The target was a fimbrial protein from Microbulbifer.

Target sequence: MKIANFIKIFTLLFVALPFNNALAVGELTCTASADISYSPGLRLFSQQTDISFDVDYSGCTSLTGSTITGGSRSGSFTGSRSCLALPPSGSATIEIYWDNGQTSVVDATTQSTDTAGQTVHLLTGPIISGPFAGLTFSEQLVQASLDLLSCLVAPGVESQTGIGVMEIL

Starting minibinder sequence: DEEFFKEMREYVLKIKKLYREGNYEKHLETIEEVMETLKEYKKKFEKSGNQPDLVEIAEKMYSEMSELYEEGKELLEEAKNN

In silico complex, binder last:
């Protein structure tokens, strides 16, 4: 990357930070980091796989004075997956464990899209209990690109990472 | 063998794009091209006389493409029948 590109990117970030932060009205905003495991691994053809995920929230900021700075959610389920197909849309009850020891419960829906060759997951829904009850949970995760050659042979792609943003509005 | 893996990556990207666009006819045609390409590489690796690992990889990839082809035929039939 050229130094000139760094300067242009830095300038845009500077301008956006003062105004967007002032205009971004949210109860909580965090960085999200996901680790996903597949057993068996993802292949080009579809097969049932056990999916485990761990999502960590960090760098949380709050406009309402919340002392929450991080949290996590995790779980597992079985579904049909491949390296070729987008994950199907669905719904799930999510438990978020906050760094203050409290738990929020979310009734979320999930959707996946293909944006610029990357899979993007959107999770949205109401927080139905615990901290932030009555507010809306929104999370967007961009999955790291799969190793396509690993899709071609056993054991397939056994893990994947993602990064994104979680907001409570 | 660097060219082999590069060409296979490009094919998988094309296969993925065609699958996601619902272009199952081109998807199947592309899988057939990969299967033929894998046969040609396997012959090349066999003739070299000292690349048994690459022969095995090409054979495994061919088997995977055959399974994908069968799945693709089912997708095409379903799309035609709605």
């Amino acid at each position: 990357m050229k130094i000139a590109n760094f300067i242009k990117i830095f300038t845009l970030l500077f301008v956006a930070l003062p105004f967007n932060n002032a205009l971004a009205v949210g109860e909580l905003t965090c960085t999200a980091s996901a680790d996903i495991s597949y057993s068996p691994g993802l292949r080009l053809f579809s097969q049932q796989t056990d999916i485990s995920f761990d999502v960590d929230y960090s760098g949380c900021t709050s406009l309402t004075g919340s002392t929450i700075t991080g949290g996590s959610r995790s779980g597992s389920f079985t579904g049909s997956r491949s390296c070729l197909a987008l994950p199907p849309s669905g719904s799930a009850t999510i438990e978020i464990y906050w760094d203050n020891g409290q738990t929020s419960v979310v009734d979320a829906t999930t959707q996946s899209t293909d944006t610029a060759g990357q899979t993007v997951h959107l999770l949205t829904g109401p927080i139905i209990s615990g901290p932030f009850a009555g507010l809306t949970f929104s999370e967007q995760l961009v999955q790291a690109s799969l190793d396509l050659l690993s899709c071609l042979v056993a054991p397939g792609v056994e893990s994947q990472t993602g990064i994104g943003v979680m907001e409570i509005l | 063998d660097e060219e082999f893996f590069k060409e296979m990556r490009e094919y998988v990207l094309k296969i993925k794009k065609l699958y996601r666009e619902g272009n199952y006819e081109k998807h199947l045609e592309t899988i057939e091209e990969v299967m033929e390409t894998l046969k040609e590489y396997k012959k090349k690796f066999e003739k070299s006389g000292n690349q048994p690992d690459l022969v095995e990889i090409a054979e495994k990839m061919y088997s995977e493409m055959s399974e994908l082809y069968e799945e693709g035929k089912e997708l095409l039939e379903e799309a035609k029948n709605n």

All structures and binding outcomes here were computed, with no experimental measurements behind them.

The first mutant changed the binder's glutamate 64 to tryptophan. Per the model, this probably impaired recognition of the target severely. Glu64, on helix 3, had formed a salt bridge with the target's Arg43 and rested against its Leu152. With tryptophan there, the binder could not be placed reliably, perhaps because the large ring did not fit. The starting design was kept.

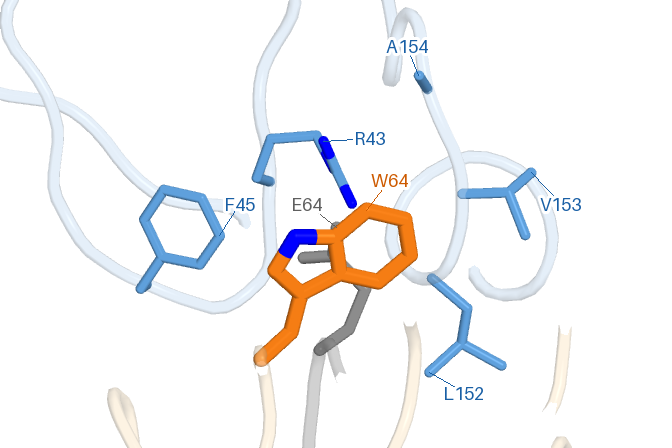
Glutamate 64 to tryptophan, with the old side chain gray, the new one orange, and target residues including Arg43, Phe45 and Leu152 blue. Dashes in these pictures mark polar contacts in a single prediction; some don't hold up in repeat predictions, and the text doesn't count them.

The next mutant combined tyrosine 19 to valine with leucine 68 to phenylalanine. In predicted binding, it was far inferior to the starting design. Tyr19, on helix 1, had covered the target's Leu84 and Ala85, whereas the shorter valine only grazed Leu84. On helix 3, Phe68 kept the target's Leu44 and Leu84 but lost Phe45, and the binder's Glu71 lost its hydrogen bonds to the target's Ser46. Either mutation could have been responsible, and both were dropped.

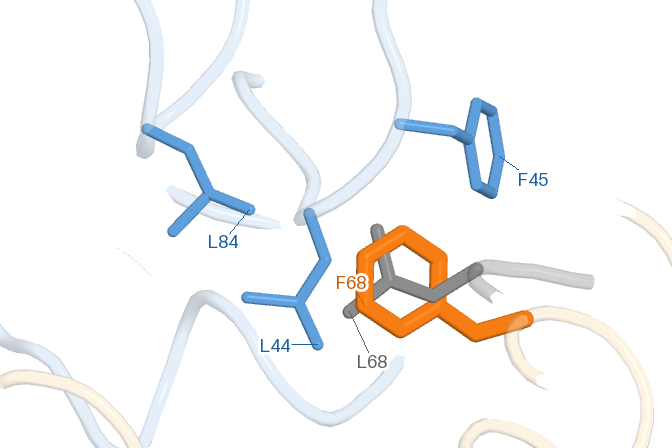
Leucine 68 to phenylalanine, beside the target's Leu44, Phe45 and Leu84.

Isoleucine 15 to alanine, tyrosine 19 to tryptophan, glutamate 64 to alanine and glutamate 67 to lysine came together. For binding to the target, the set was predicted to be highly detrimental. Ala15 and Trp19 both lost contact with the target's Leu84, and Ala64 gave up the salt bridge to its Arg43, while Lys67 still touched its Phe45. Uncovering hydrophobic Leu84 was one plausible cost. None of the mutations was kept.

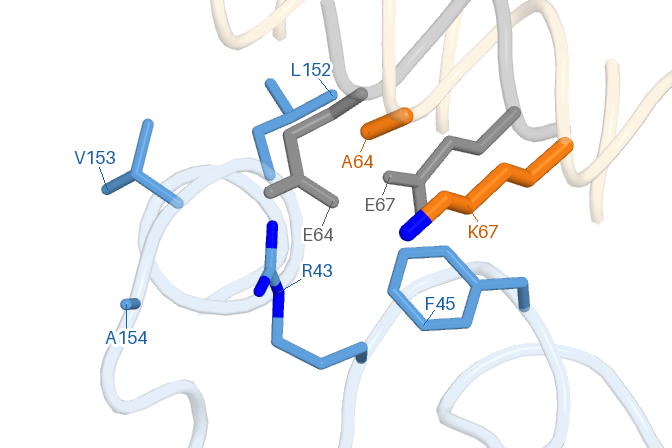
Glutamate 64 to alanine and glutamate 67 to lysine, near the target's Arg43, Phe45 and Leu152.

Another mutant changed lysine 60 to glutamate on helix 3. Per the model, this probably enhanced recognition of the target. Lysine had only brushed the target's Leu152 and Val153. Glutamate formed a salt bridge with the target's Arg43, lay against Val153 and hydrogen-bonded to the backbone of Ala154. A carboxylate likely suited this spot because, unlike lysine, it complements arginine's charge and accepts hydrogen bonds. This became the best design so far.

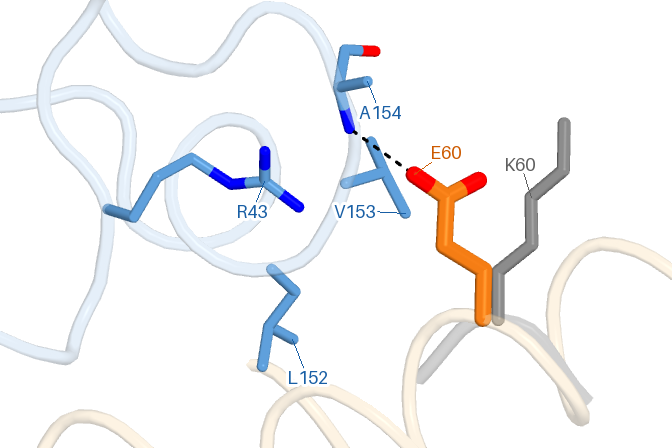
Lysine 60 to glutamate, beside the target's Arg43, Val153 and Ala154.

Isoleucine 57 to leucine was then paired with glutamate 71 to proline, both on helix 3. In modelled binding, the mutant was on par with the best design so far. Residue 57 hardly reached the target's Val153 in either form. Proline gave up Glu71's contacts with the target's Phe45 and Ser46, and the binder's Glu60 lost its salt bridge. The contacts did not explain why these losses cost so little. The pair was not adopted.

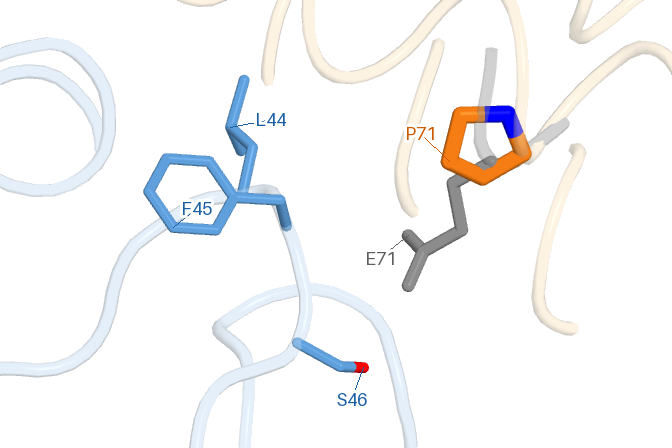
Glutamate 71 to proline, near the target's Leu44, Phe45 and Ser46.

Arginine 20 to tyrosine came with leucine 68 to asparagine. For binding, this pair was computed to be detrimental. Arg20, on helix 1, had made a salt bridge with the target's Asp114, a hydrogen bond to its Leu84 backbone and a contact with its Leu86. Uncharged tyrosine merely leaned on Asp114. Asn68 gained a hydrogen bond to the target's Leu44 backbone but lost Leu84. The missing arginine interactions may have outweighed that gain, and both mutations were discarded.

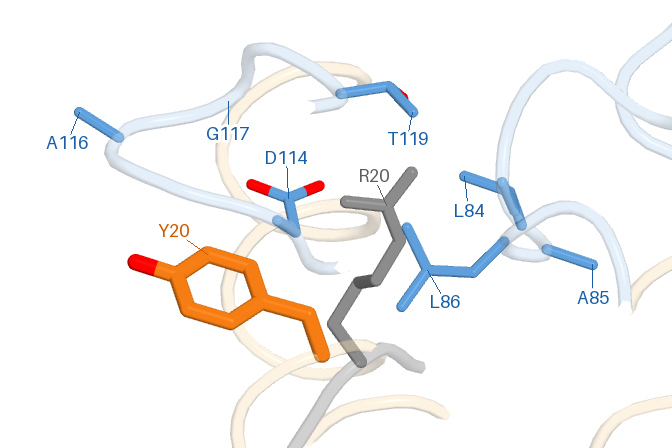
Arginine 20 to tyrosine, among the target's Leu84, Leu86 and Asp114.

The next mutation was glutamate 56 to proline. Per the model, it probably left recognition of the target intact. Neither side chain at this helix 3 position made a lasting contact with the target, which may explain the indifference even to proline, a residue that often disturbs helices. Glu56 was retained.

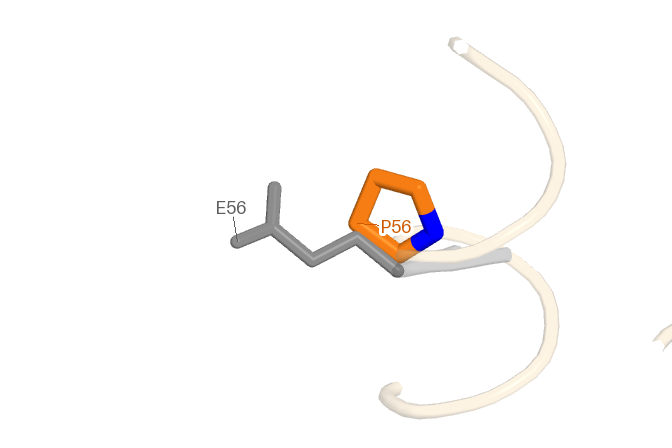
Glutamate 56 to proline, with no target residue near enough to draw.

Valine 12 to alanine was combined with glutamate 64 to serine. In predicted binding, this made the binder superior to the best design so far. Ala12, on helix 1, kept the target's Leu148 but let go of Leu44 and Leu152, and Ser64 surrendered the salt bridge to the target's Arg43. Meanwhile, the binder's Lys16 and Glu60 gained packing against the target's Leu148 and Ala154, respectively. Smaller side chains may have let their neighbours settle closer. Both mutations were carried forward.

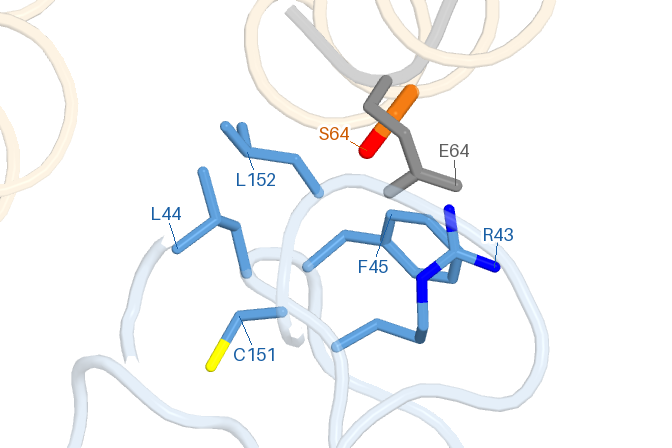
Glutamate 64 to serine, near the target's Arg43, Phe45 and Leu152.

Tyrosine 19 to phenylalanine was tested alone. For binding to the target, it was predicted to be neutral. Phenylalanine covered the target's Leu84 and Ala85 just as tyrosine had, suggesting that the ring did the work on this nonpolar patch and the hydroxyl added little. Tyr19 stayed.

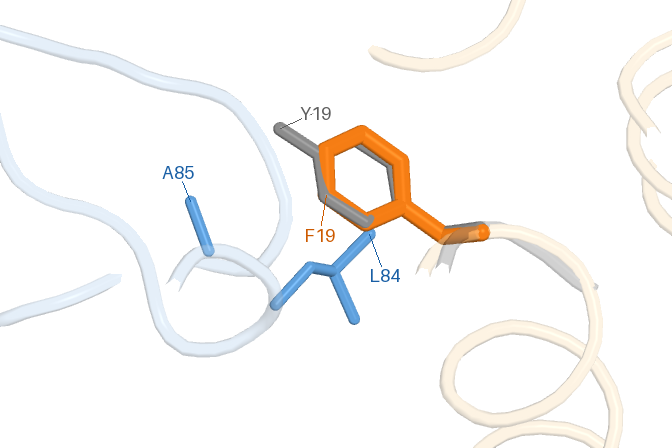
Tyrosine 19 to phenylalanine, beside the target's Leu84 and Ala85.

The next mutant carried arginine 9 to valine, tyrosine 19 to glutamate, glutamate 67 to asparagine and glutamate 71 to glutamine. Per the model, these probably impaired recognition greatly. The original residues had touched the target's Leu149, Leu84, Ala85, Phe45 and Ser46, but the mutant gave no dependable complex for comparison. Placing a charge at position 19 against a nonpolar surface was a reasonable, unproven suspect. All were dropped.

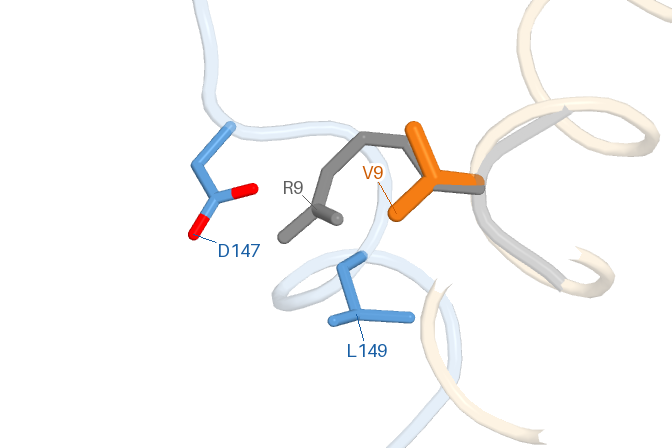
Arginine 9 to valine, overlaid on the earlier design's pose near the target's Asp147 and Leu149.

Lysine 16 to arginine, arginine 20 to glutamate, methionine 61 to lysine and serine 64 to tyrosine followed. In computed binding, this mutant was far inferior to the best design so far. Its position on the target was uncertain, leaving only the old contacts as clues. Glu20 might have repelled the target's Asp114, and Tyr64 recalled the bulky tryptophan tried there earlier. The set was rejected.

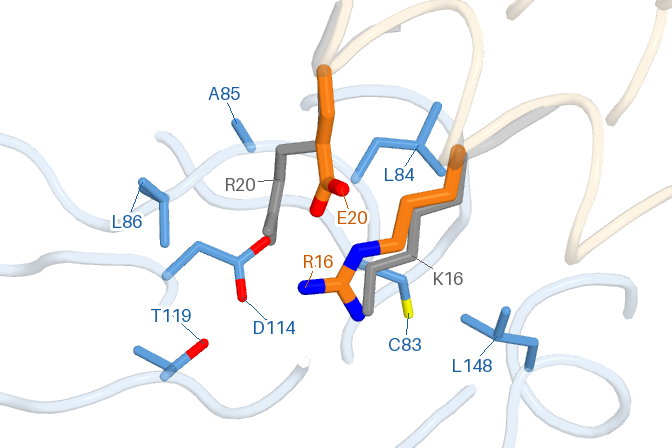
Lysine 16 to arginine and arginine 20 to glutamate, overlaid on the earlier design's pose near the target's Leu84, Asp114 and Leu148.

Alanine 12 to leucine was tried by itself. Its modelled effect on binding was neutral. Where alanine met only the target's Leu148, leucine also reached Leu44, Leu149 and Leu152. However, other contacts disappeared, including those of the binder's Ile15 and Met61 with the target's Leu84 and Val153, respectively. Gains and losses apparently balanced, and Ala12 remained.

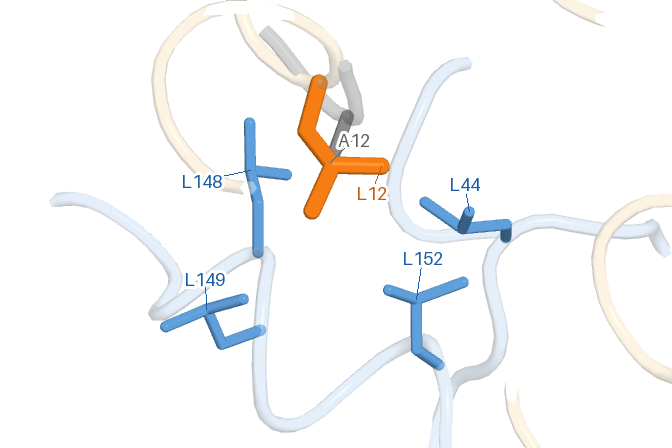
Alanine 12 to leucine, among the target's Leu44, Leu148, Leu149 and Leu152.

Another mutant joined methionine 8 to isoleucine, isoleucine 57 to threonine, glutamate 67 to methionine and leucine 68 to alanine. Per the model, together they probably enhanced recognition of the target. Ile8, on helix 1, settled against the target's Leu149, which methionine had only skimmed, while Thr57 stayed peripheral. Met67 offered the target's Phe45 a nonpolar partner in place of a charged one. Ala68 kept only the target's Leu44, but the binder's Met65 now reached both that residue and the target's Leu152. A better hydrophobic fit seemed plausible, though no single mutation could be credited. All were carried forward.

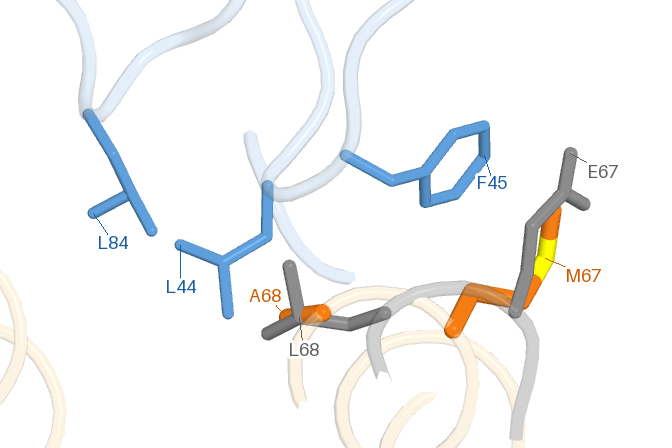
Leucine 68 to alanine and glutamate 67 to methionine, near the target's Leu44, Phe45 and Leu84.

Alanine 12 to serine, leucine 13 to phenylalanine, arginine 20 to glutamate and methionine 67 to phenylalanine came next. In predicted binding, they made the binder inferior to the best design so far. Ser12 and Phe13 still met the target's Leu148, and Phe67 its Phe45. Glu20, however, lost arginine's salt bridge and backbone hydrogen bond and put a negative charge beside the target's Asp114. That reversal was the likeliest cause, though it was not tested alone. None was kept.

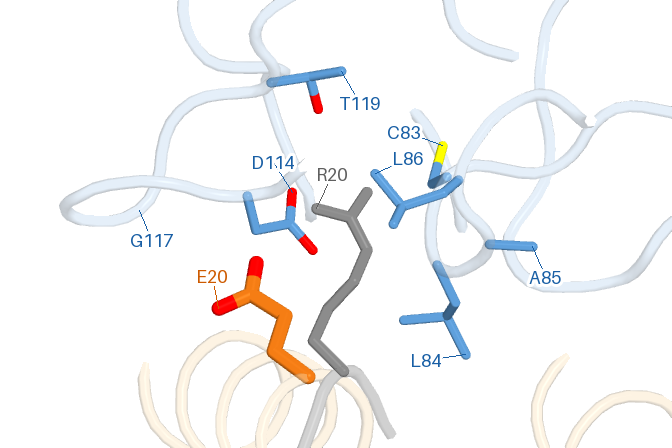
Arginine 20 to glutamate, near the target's Leu84, Leu86 and Asp114.

A further mutant combined phenylalanine 5 to leucine, leucine 13 to methionine, methionine 61 to lysine and glutamate 71 to glutamine. For binding, the combination was computed to be neutral. On helix 1, Leu5 and Met13 preserved contact with the target's Leu149 and Leu148. On helix 3, Lys61 lay against the target's Leu152 and Val153, presumably using its hydrocarbon stem, and Gln71 kept the hydrogen bond to its Ser46 backbone. The binder's Glu60 again lost its salt bridge without evident cost. These mutations were not adopted.

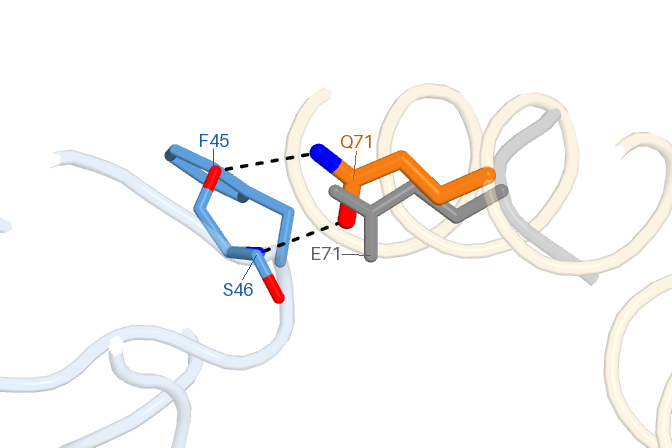
Glutamate 71 to glutamine, beside the target's Phe45 and Ser46.

Histidine 27 to isoleucine was paired with glutamate 60 to isoleucine. Per the model, this probably impaired recognition sharply. His27, on helix 2, had only a faint contact with the target's Leu84 to lose. Ile60 still touched the target's Val153 but could bond to neither Arg43 nor the Ala154 backbone, and the binder's Ser64, Met67 and Ala68 also lost packing. This suggested that Glu60 helped seat helix 3. The pair was discarded.

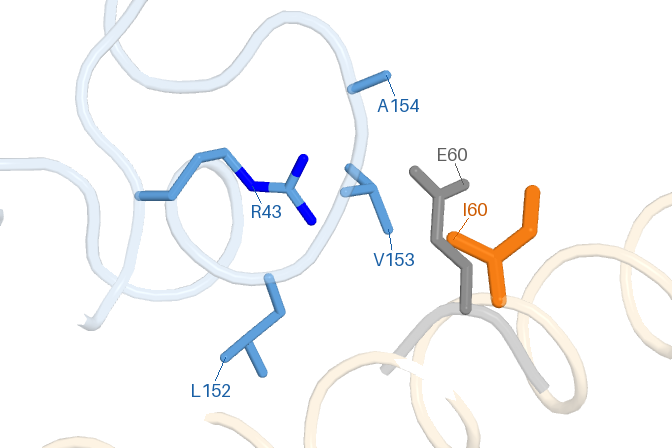
Glutamate 60 to isoleucine, beside the target's Arg43, Val153 and Ala154.

The best design overall carried methionine 8 to isoleucine, valine 12 to alanine, isoleucine 57 to threonine, lysine 60 to glutamate, glutamate 64 to serine, glutamate 67 to methionine and leucine 68 to alanine. It had a confidently modelled interface and was predicted to bind far better than the starting design.

Final sequence: DEEFFKEIREYALKIKKLYREGNYEKHLETIEEVMETLKEYKKKFEKSGNQPDLVETAEEMYSSMSMAYEEGKELLEEAKNN

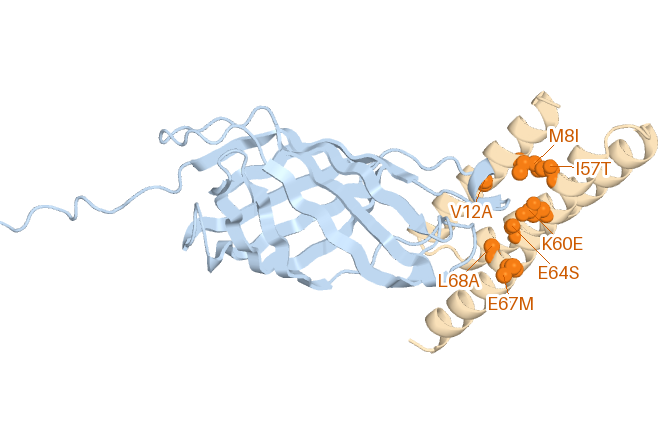
The whole final complex, with the target pale blue, the binder pale orange, and side chains that differ from the start as orange spheres.

Against this target, the predictions favored a largely hydrophobic binder face with well-placed polar anchors. On helix 1, positions 5, 8, 9, 12 and 13 supplied hydrocarbon surface for the target's Leu148 and Leu149, with some freedom in size. Ile15, Lys16 and a tyrosine or phenylalanine at 19 covered the target's Leu84. Arginine was preferred at 20, where it reached the target's Asp114 and Leu84 backbone.

On helix 3, the clearest preference was glutamate at 60, facing the target's Arg43 and Ala154 backbone, although the salt bridge itself appeared dispensable. The favored combinations put small residues at 64 and 68, with methionines at 61, 65 and 67 covering the target's Leu44, Phe45, Leu152 and Val153. Glu71 bonded to the target's Ser46 but seemed replaceable. The predictions argued against a bulky aromatic at 64 and, less directly because other mutations came along, against valine or glutamate at 19, glutamate or tyrosine at 20, and a nonpolar replacement for Glu60.